Q: What chemical problem does this binding site pose? The target is a DUF4263 domain-containing protein from Halorubrum sp. Atlit-26R, and the binder is an 83-residue minibinder.
Target sequence: MKAEYAIKHARTRNKLEEYKELVEQEEREQKYQKFLENNPWLFGHEYVQRLDIRELTRGDEVDFCMESVDGYYDIIEIKTPSKTVLVEDSSHDTHKASSELSGAIAQVEDYIHSIEMNEAQINLEDGIHMLKPRGIIVIGDGLSDKKRNSLRILNSHLNGITVYTFSDLTEFGTRMVRRYEGDAEIPTKSITDNN
Starting binder sequence: MSERERWKRNRLKNLRIAEENLLNTLAERRAEVREFKRKLKNTSDPADKEFYRAAIAFVEREIRETKAQLRVVRERIEKVKAL

The predicted pose of the binder on its target:
Amino acid sequence: MKAEYAIKHARTRNKLEEYKELVEQEEREQKYQKFLENNPWLFGHEYVQRLDIRELTRGDEVDFCMESVDGYYDIIEIKTPSKTVLVEDSSHDTHKASSELSGAIAQVEDYIHSIEMNEAQINLEDGIHMLKPRGIIVIGDGLSDKKRNSLRILNSHLNGITVYTFSDLTEFGTRMVRRYEGDAEIPTKSITDNN
Amino acid sequence: MSERERWKRNRLKNLRIAEENLLNTLAERRAEVREFKRKLKNTSDPADKEFYRAAIAFVEREIRETKAQLRVVRERIEKVKAL
Repeated sequence: MKAEYAIKHARTRNKLEEYKELVEQEEREQKYQKFLENNPWLFGHEYVQRLDIRELTRGDEVDFCMESVDGYYDIIEIKTPSKTVLVEDSSHDTHKASSELSGAIAQVEDYIHSIEMNEAQINLEDGIHMLKPRGIIVIGDGLSDKKRNSLRILNSHLNGITVYTFSDLTEFGTRMVRRYEGDAEIPTKSITDNN
Repeated sequence: MSERERWKRNRLKNLRIAEENLLNTLAERRAEVREFKRKLKNTSDPADKEFYRAAIAFVEREIRETKAQLRVVRERIEKVKAL
């Protein structure tokens, strides 16, 4: 109980630092995807880390799928921190999705459509209700204030899809670590301390 | 390539990813147990000994659970290969 809490807190803090280092590196999409698959808490507290292999095989056309706390499924598309999220519109007064983001949105829309077309068969075979899956796209790094506002507006117009940057996930993870520190006295006894 | 063969290939790909993720978790937990056992040997403080014993027991339970999940994934891989 006391040891379990301390171990989980130390793991979470260490993984957040690994994530921050990874985001600063220029790596292939698969490296970011593998990290996030193993650390879904970076998307916030609403995800249940679940290893139901039957459910993973039901999304066999999608590369990354997670069960949320409310029992629905999210399709997660991971790009890289170096990808451009927004570009200036021709007028220079607004921003629009980059070609990379527009392609990712279309890809996720295709996945959602494919799942919805096959929902009845999936439900009959496994008793799993893949109703109205949501989409999440992780792309790019920190944005200027103006671009952050533009992304917020873009997100408000997406139907069932949310776009996050890797910096957004850093913030979510930071809040999770701080929750451990604020909710309980953190053992001063070092789990990873070198004297 | 038939629709069935494409579906089978994609299923195996996803199962192999799940297997790799479980193997990585297992390696991390085994490293944690080794470190806690080292710390247990190197302390004379009874409170530290109690903490490290509890930590080892907790992580060893997680290892057993991860191994059980890994067996399920490997059984599914073999079943899909036979389709």

A: The site is mostly helical surface, and it is crowded with charge. Target K2, K8, R11, K15, K34, R50, R54 and R58 are basic, while E4, E37, E55, D52, D60 and D63 are acidic. A3, A6 and I7 offer only a small greasy patch. A binder has to pair charges correctly and still bury something. The starting design lays two helices here: E20, E28, E32 and E62 face target lysines and arginines, while F36, F51 and F58 cover the greasy patch. None of these binders has been made or tested; structures and outcomes alike are computed, and every effect on binding is a prediction.

Q: Is it true, as my colleague thinks, that the K13R, V73I design binds the target more poorly than the incumbent, here the starting design?

A: No, binding is predicted to be comparable, so the starting design stays the incumbent. K13, on helix 1, only grazes target D63, and R13 holds no lasting contact. V73, on helix 2, touches nothing before or after. Both substitutions keep the character of the side chain, basic for basic and greasy for greasy, which probably explains the small effect.

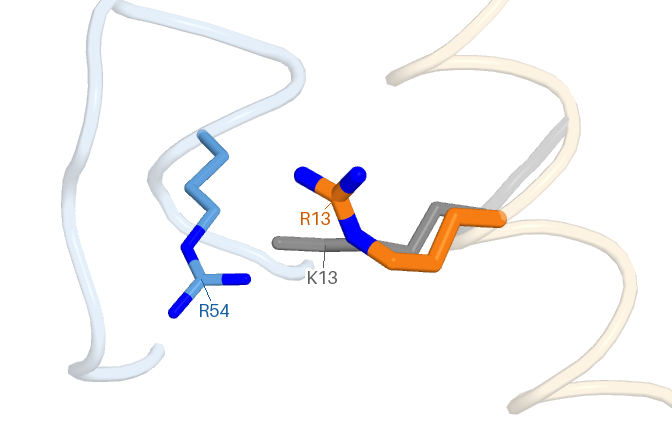
K13R, with the old binder laid onto the new pose: old side chain gray, new one orange, target R54 blue. Only one of the repeated predictions is pictured each time, with dashes for its possible hydrogen bonds; a bond that most other predictions lack is treated as absent in the text.

Q: What's the binding outcome of R29W?

A: A predicted reduction; the incumbent stays. R29, on helix 1, lies against target R11 despite their like charges. W29 removes that clash of charge and packs on target I7 and R11, which sounds helpful. The pose shifts, however: E28 gains a salt bridge with target R11 while E62 loses its own. The contacts don't clearly explain the loss.

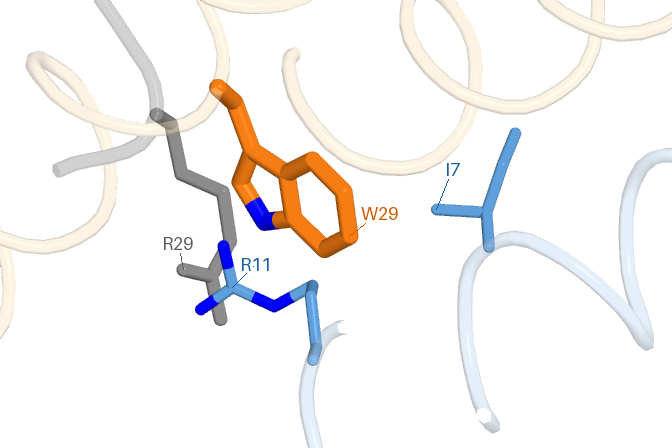
R29W, shown with target I7 and R11.

Q: Classify the L22A design as affinity-enhancing, affinity-reducing or neutral toward the target.

A: Neutral, by prediction, and L22 is kept. This helix 1 position has no steady target contact as leucine or as alanine. The pose moves somewhat, but trimming a side chain that doesn't meet the target probably costs the interface little.

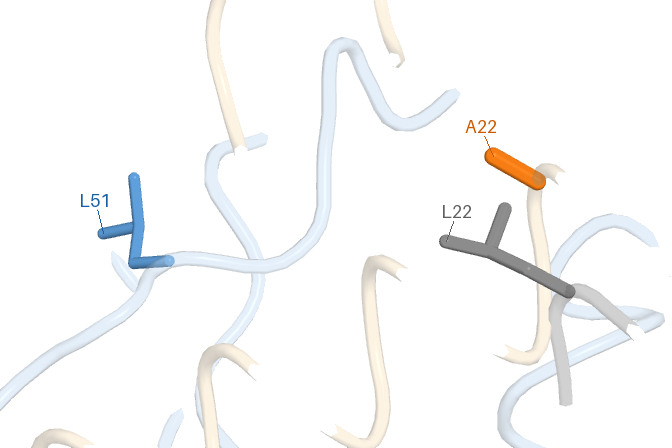
L22A, shown with target L51.

Q: Does the D48E design lose affinity for the target?

A: No, affinity is predicted to be preserved, and the incumbent is unchanged. D48, at the helix 2 end of the binder, makes no steady contact, and neither does E48. The substitution keeps the negative charge and adds a little length, apparently without reaching a partner.

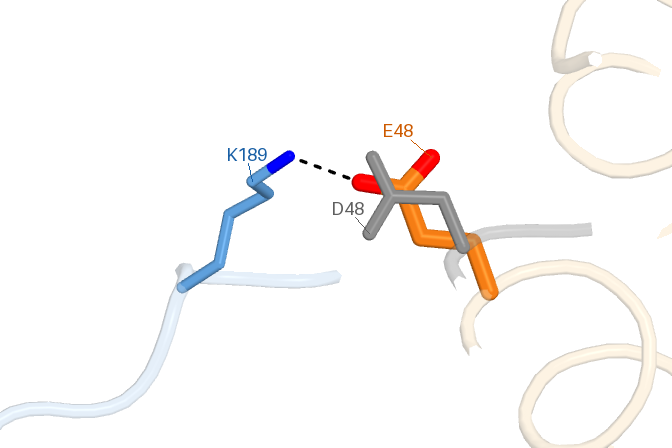
D48E, shown with target K189.

Q: Thinking about D48S for the binder. Worth it?

A: Not for binding; no change is expected, so D48 stays. S48 drops the charge and still touches nothing. Elsewhere, N10 packs on target E55, K13 forms a salt bridge with target E61 and N14 hydrogen-bonds to the backbone of D52, while N21 stops packing on N38. Those shifts bring no predicted net gain. With glutamate and serine both neutral, position 48 looks tolerant.

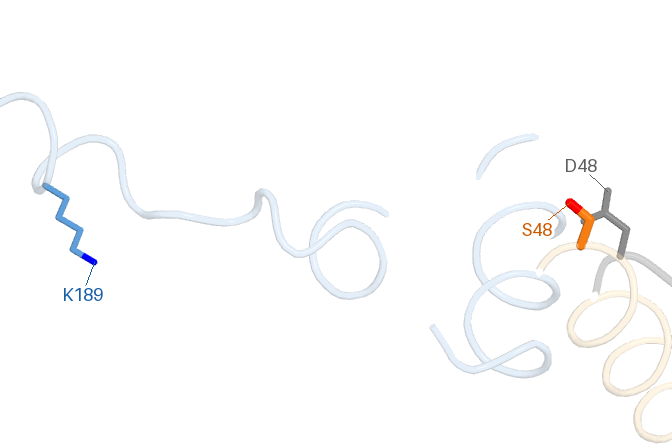
D48S, shown with target K189.

Q: Predict the outcome of E32K on complex formation with the target.

A: Complex formation is predicted to be disfavoured, and E32 is retained. On helix 1, E32 forms a salt bridge with target R11. K32 reverses the charge and has no steady contact. The binder's own R11 gains a salt bridge with target E55, but that doesn't make up the difference. The likely reason is simple: a lysine beside an arginine repels where a glutamate attracts.

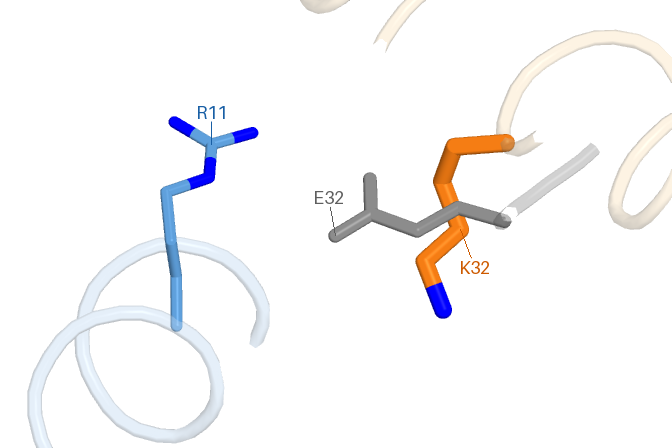
E32K, shown with target R11.

Q: Is it true, as my colleague thinks, that the K39T, V73S design binds more poorly than the incumbent?

A: No, the two are predicted to bind comparably, and neither substitution is carried forward. K39, near the end of helix 1, and V73, on helix 2, lack steady target contacts before and after. The pose shifts and F51 newly packs on target P187, with no predicted benefit overall.

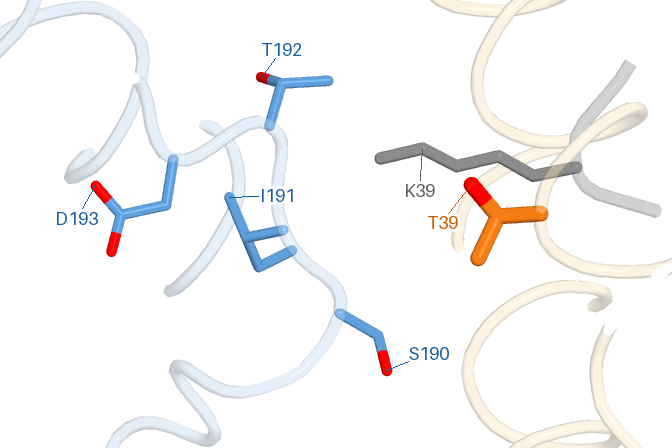
K39T, shown with target S190, I191, T192 and D193.

Q: What's the binding outcome of K39M?

A: No meaningful shift is predicted, so K39 remains. M39 swaps a charged chain for a greasy one of similar length, yet it finds no steady contact either. F51 now packs on target I186 as the pose moves. Position 39 seems to have little hold on the target in this context.

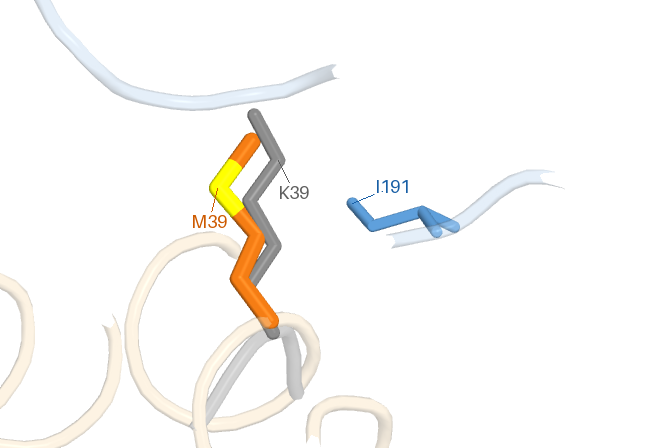
K39M, with the old binder laid onto the new pose, shown with target I191.

Q: Classify the A18T design as affinity-enhancing, affinity-reducing or neutral.

A: Affinity-enhancing, by prediction, and T18 joins the incumbent. A18, in the middle of helix 1, has no steady contact; T18 hydrogen-bonds to target R50. Around it, R6 gains a salt bridge with target D60, N21 a hydrogen bond to the backbone of K34, and K39 one to the backbone of S190. A plausible reason is that threonine brings a polar group to a spot where alanine has none.

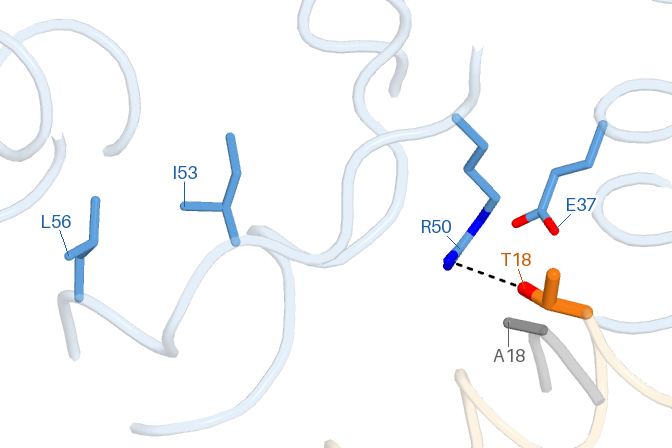
A18T, shown with target E37, R50, I53 and L56.

Q: Does the N24D design, built on T18, lose affinity for the target?

A: No, it is predicted to gain affinity, and D24 joins T18 in the incumbent. N24, further along helix 1, only brushes target K34, whereas D24 forms a salt bridge with it. E20 gives up its salt bridge with the same lysine, but N21 adds a hydrogen bond to K34 and W7 packs on target R54. The inference is that a negative charge suits this lysine better than a neutral amide.

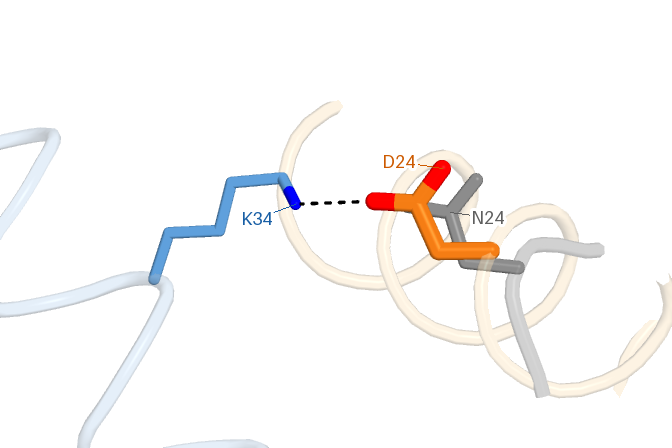
N24D, shown with target K34.

Q: Thinking about N21T for the binder. Worth it?

A: Probably not; binding is predicted to fall by a large margin, and N21 is kept. N21, one of the helix 1 contacts, hydrogen-bonds to target K34 and its backbone and packs on K34 and N38. T21 keeps only N38, through packing and a hydrogen bond. E20 recovers its salt bridge with K34, but N14 loses its hydrogen bond to Q33, and I17 its packing on Q30 and K34. Threonine's shorter side chain probably can't replace what asparagine does here.

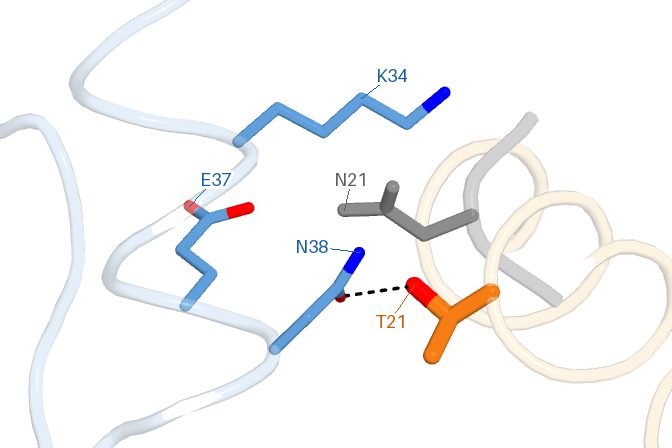
N21T, shown with target K34, E37 and N38.

Q: Predict the outcome of E32Y on complex formation with the target.

A: Complex formation is predicted to be strongly disfavoured, and E32 stays. Y32 packs on target R11 and I191, but the salt bridge from E32 to R11 is gone, and W7 no longer packs on R54. As with lysine at this position, the negative charge is lost, which is the likeliest common cause.

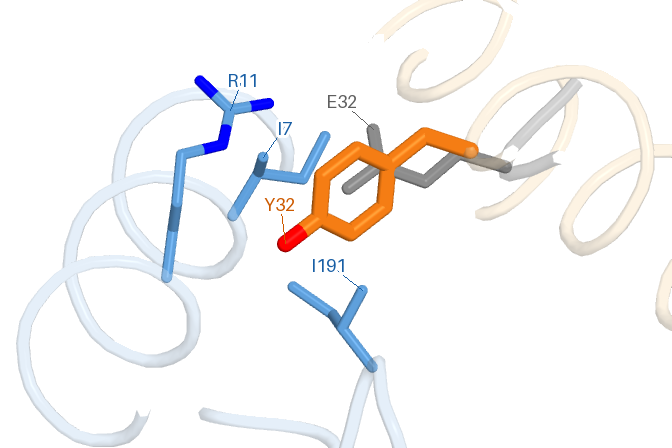
E32Y, shown with target R11, I7 and I191.

Q: Is it true, as my colleague thinks, that the L15K, R29D design binds more poorly than the incumbent?

A: Yes, your colleague is right as far as the prediction goes, and the drop is large. Neither substitution is kept. On helix 1, L15 barely meets target D52, while K15 forms a salt bridge with it; D29 likewise pairs with target R11, where R29 faced a like charge. Yet the binder's R11 loses its salt bridge with D52, N14 its hydrogen bond to Q33, and I17 its packing on Q30. New salt bridges alone evidently don't secure a better prediction, and the pair can't be separated.

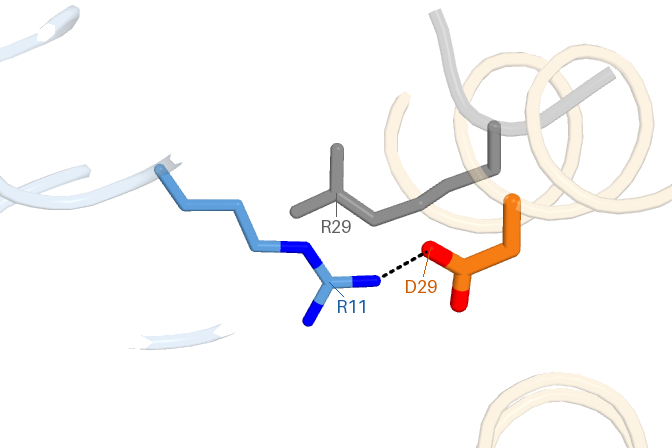
R29D, shown with target R11.

Q: What's the binding outcome of T18I?

A: A predicted reduction, so T18 stays. In the incumbent, T18 hydrogen-bonds to target E37; I18 merely brushes R50. N14's hydrogen bond to Q33 and I17's packing on Q30 go too. Isoleucine is bulky but can't hydrogen-bond through its side chain, which probably counts against it between charged neighbours.

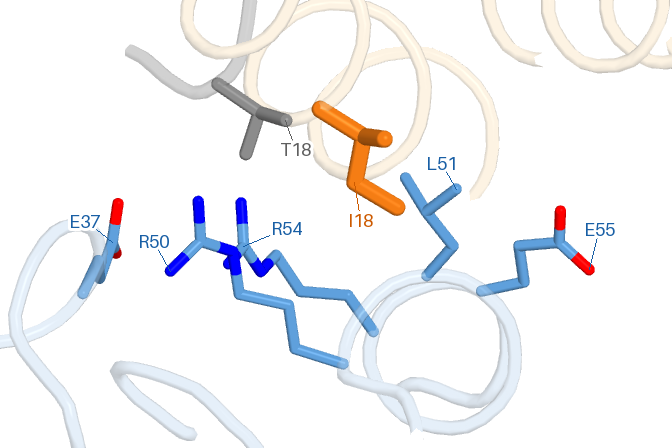
T18I, shown with target E37, R50, L51, R54 and E55.

Q: Classify the E62K design as affinity-enhancing, affinity-reducing or neutral.

A: Affinity-reducing, by prediction, and severely so; E62 is kept. On helix 2, E62 forms a salt bridge with target R11. With K62 the model no longer settles on a trustworthy arrangement, so its new contacts can't be read. Putting a positive charge near R11 is the probable problem.

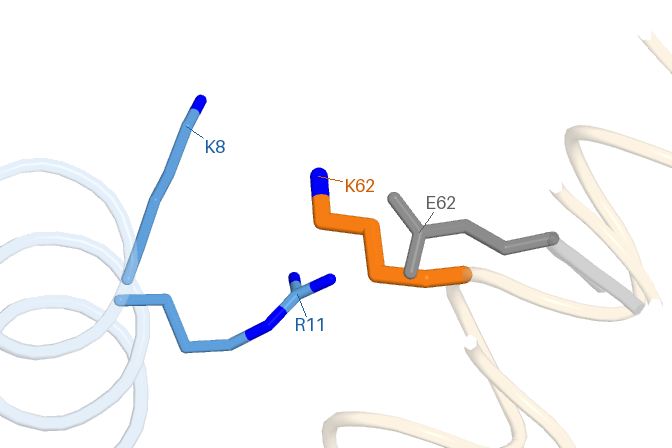
E62K, shown with target K8 and R11.

Q: Does the R11Y, R76K design lose affinity for the target?

A: No, it is predicted to gain affinity, and both substitutions enter the incumbent. The binder's R11, early on helix 1, packs on target D52, R54 and E55 and has salt bridges with D52 and E55. Y11 keeps the packing and hydrogen-bonds to D52. On helix 2, R76 barely meets D52 and E55, while K76 forms a salt bridge with E55, as K79 now does. Perhaps the lysines take over the charge pairing as the tyrosine keeps the packing, but neither substitution was tried alone, so the credit is shared.

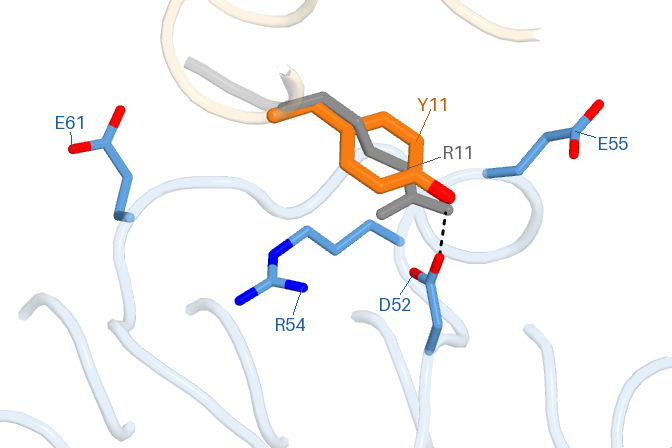
R11Y, shown with target D52, R54, E55 and E61.

Q: Which design stands as the overall best, and how does it compare with the start?

A: It is the one carrying A18T, N24D, R11Y and R76K, predicted to bind far better than the starting design, with a confidently modelled interface.
Final binder sequence: MSERERWKRNYLKNLRITEENLLDTLAERRAEVREFKRKLKNTSDPADKEFYRAAIAFVEREIRETKAQLRVVREKIEKVKAL

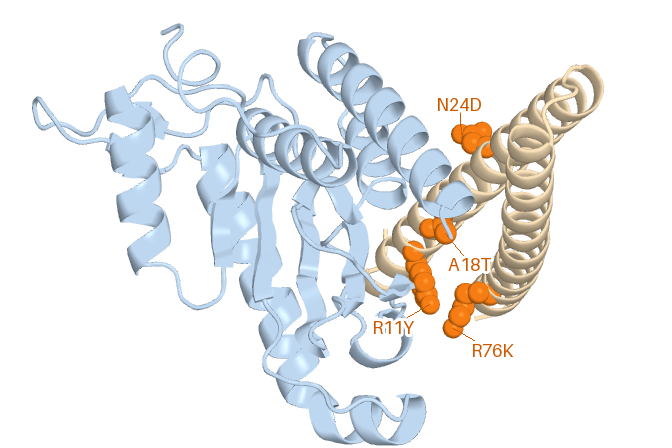
The whole final complex, target pale blue and binder pale orange, with the side chains that differ from the start as orange spheres.

Q: What, then, does this target want from a binder?

A: The predictions favor acids facing its basic residues. E32 and E62 both pair with target R11; lysine fails at either position, and tyrosine fails at 32. D24 suits K34. Position 18 favors a small polar side chain, threonine over alanine or isoleucine, near E37 and R50. N21 is best left as asparagine for its hold on K34 and N38. Around D52 and E55, Y11 with K76 is favored, though only as a pair. F36, F51 and F58 cover the greasy patch in the final model, but they were never varied, so their importance is untested even in prediction.

What to avoid is reversing a charge that already has a partner, or giving up a hydrogen bond for grease. R29 is a caution: it sits by a like charge, yet tryptophan is predicted worse, and so is aspartate, though that came alongside L15K. Positions 39, 48 and 73 showed little effect in the substitutions tried, so they offer freedom rather than affinity.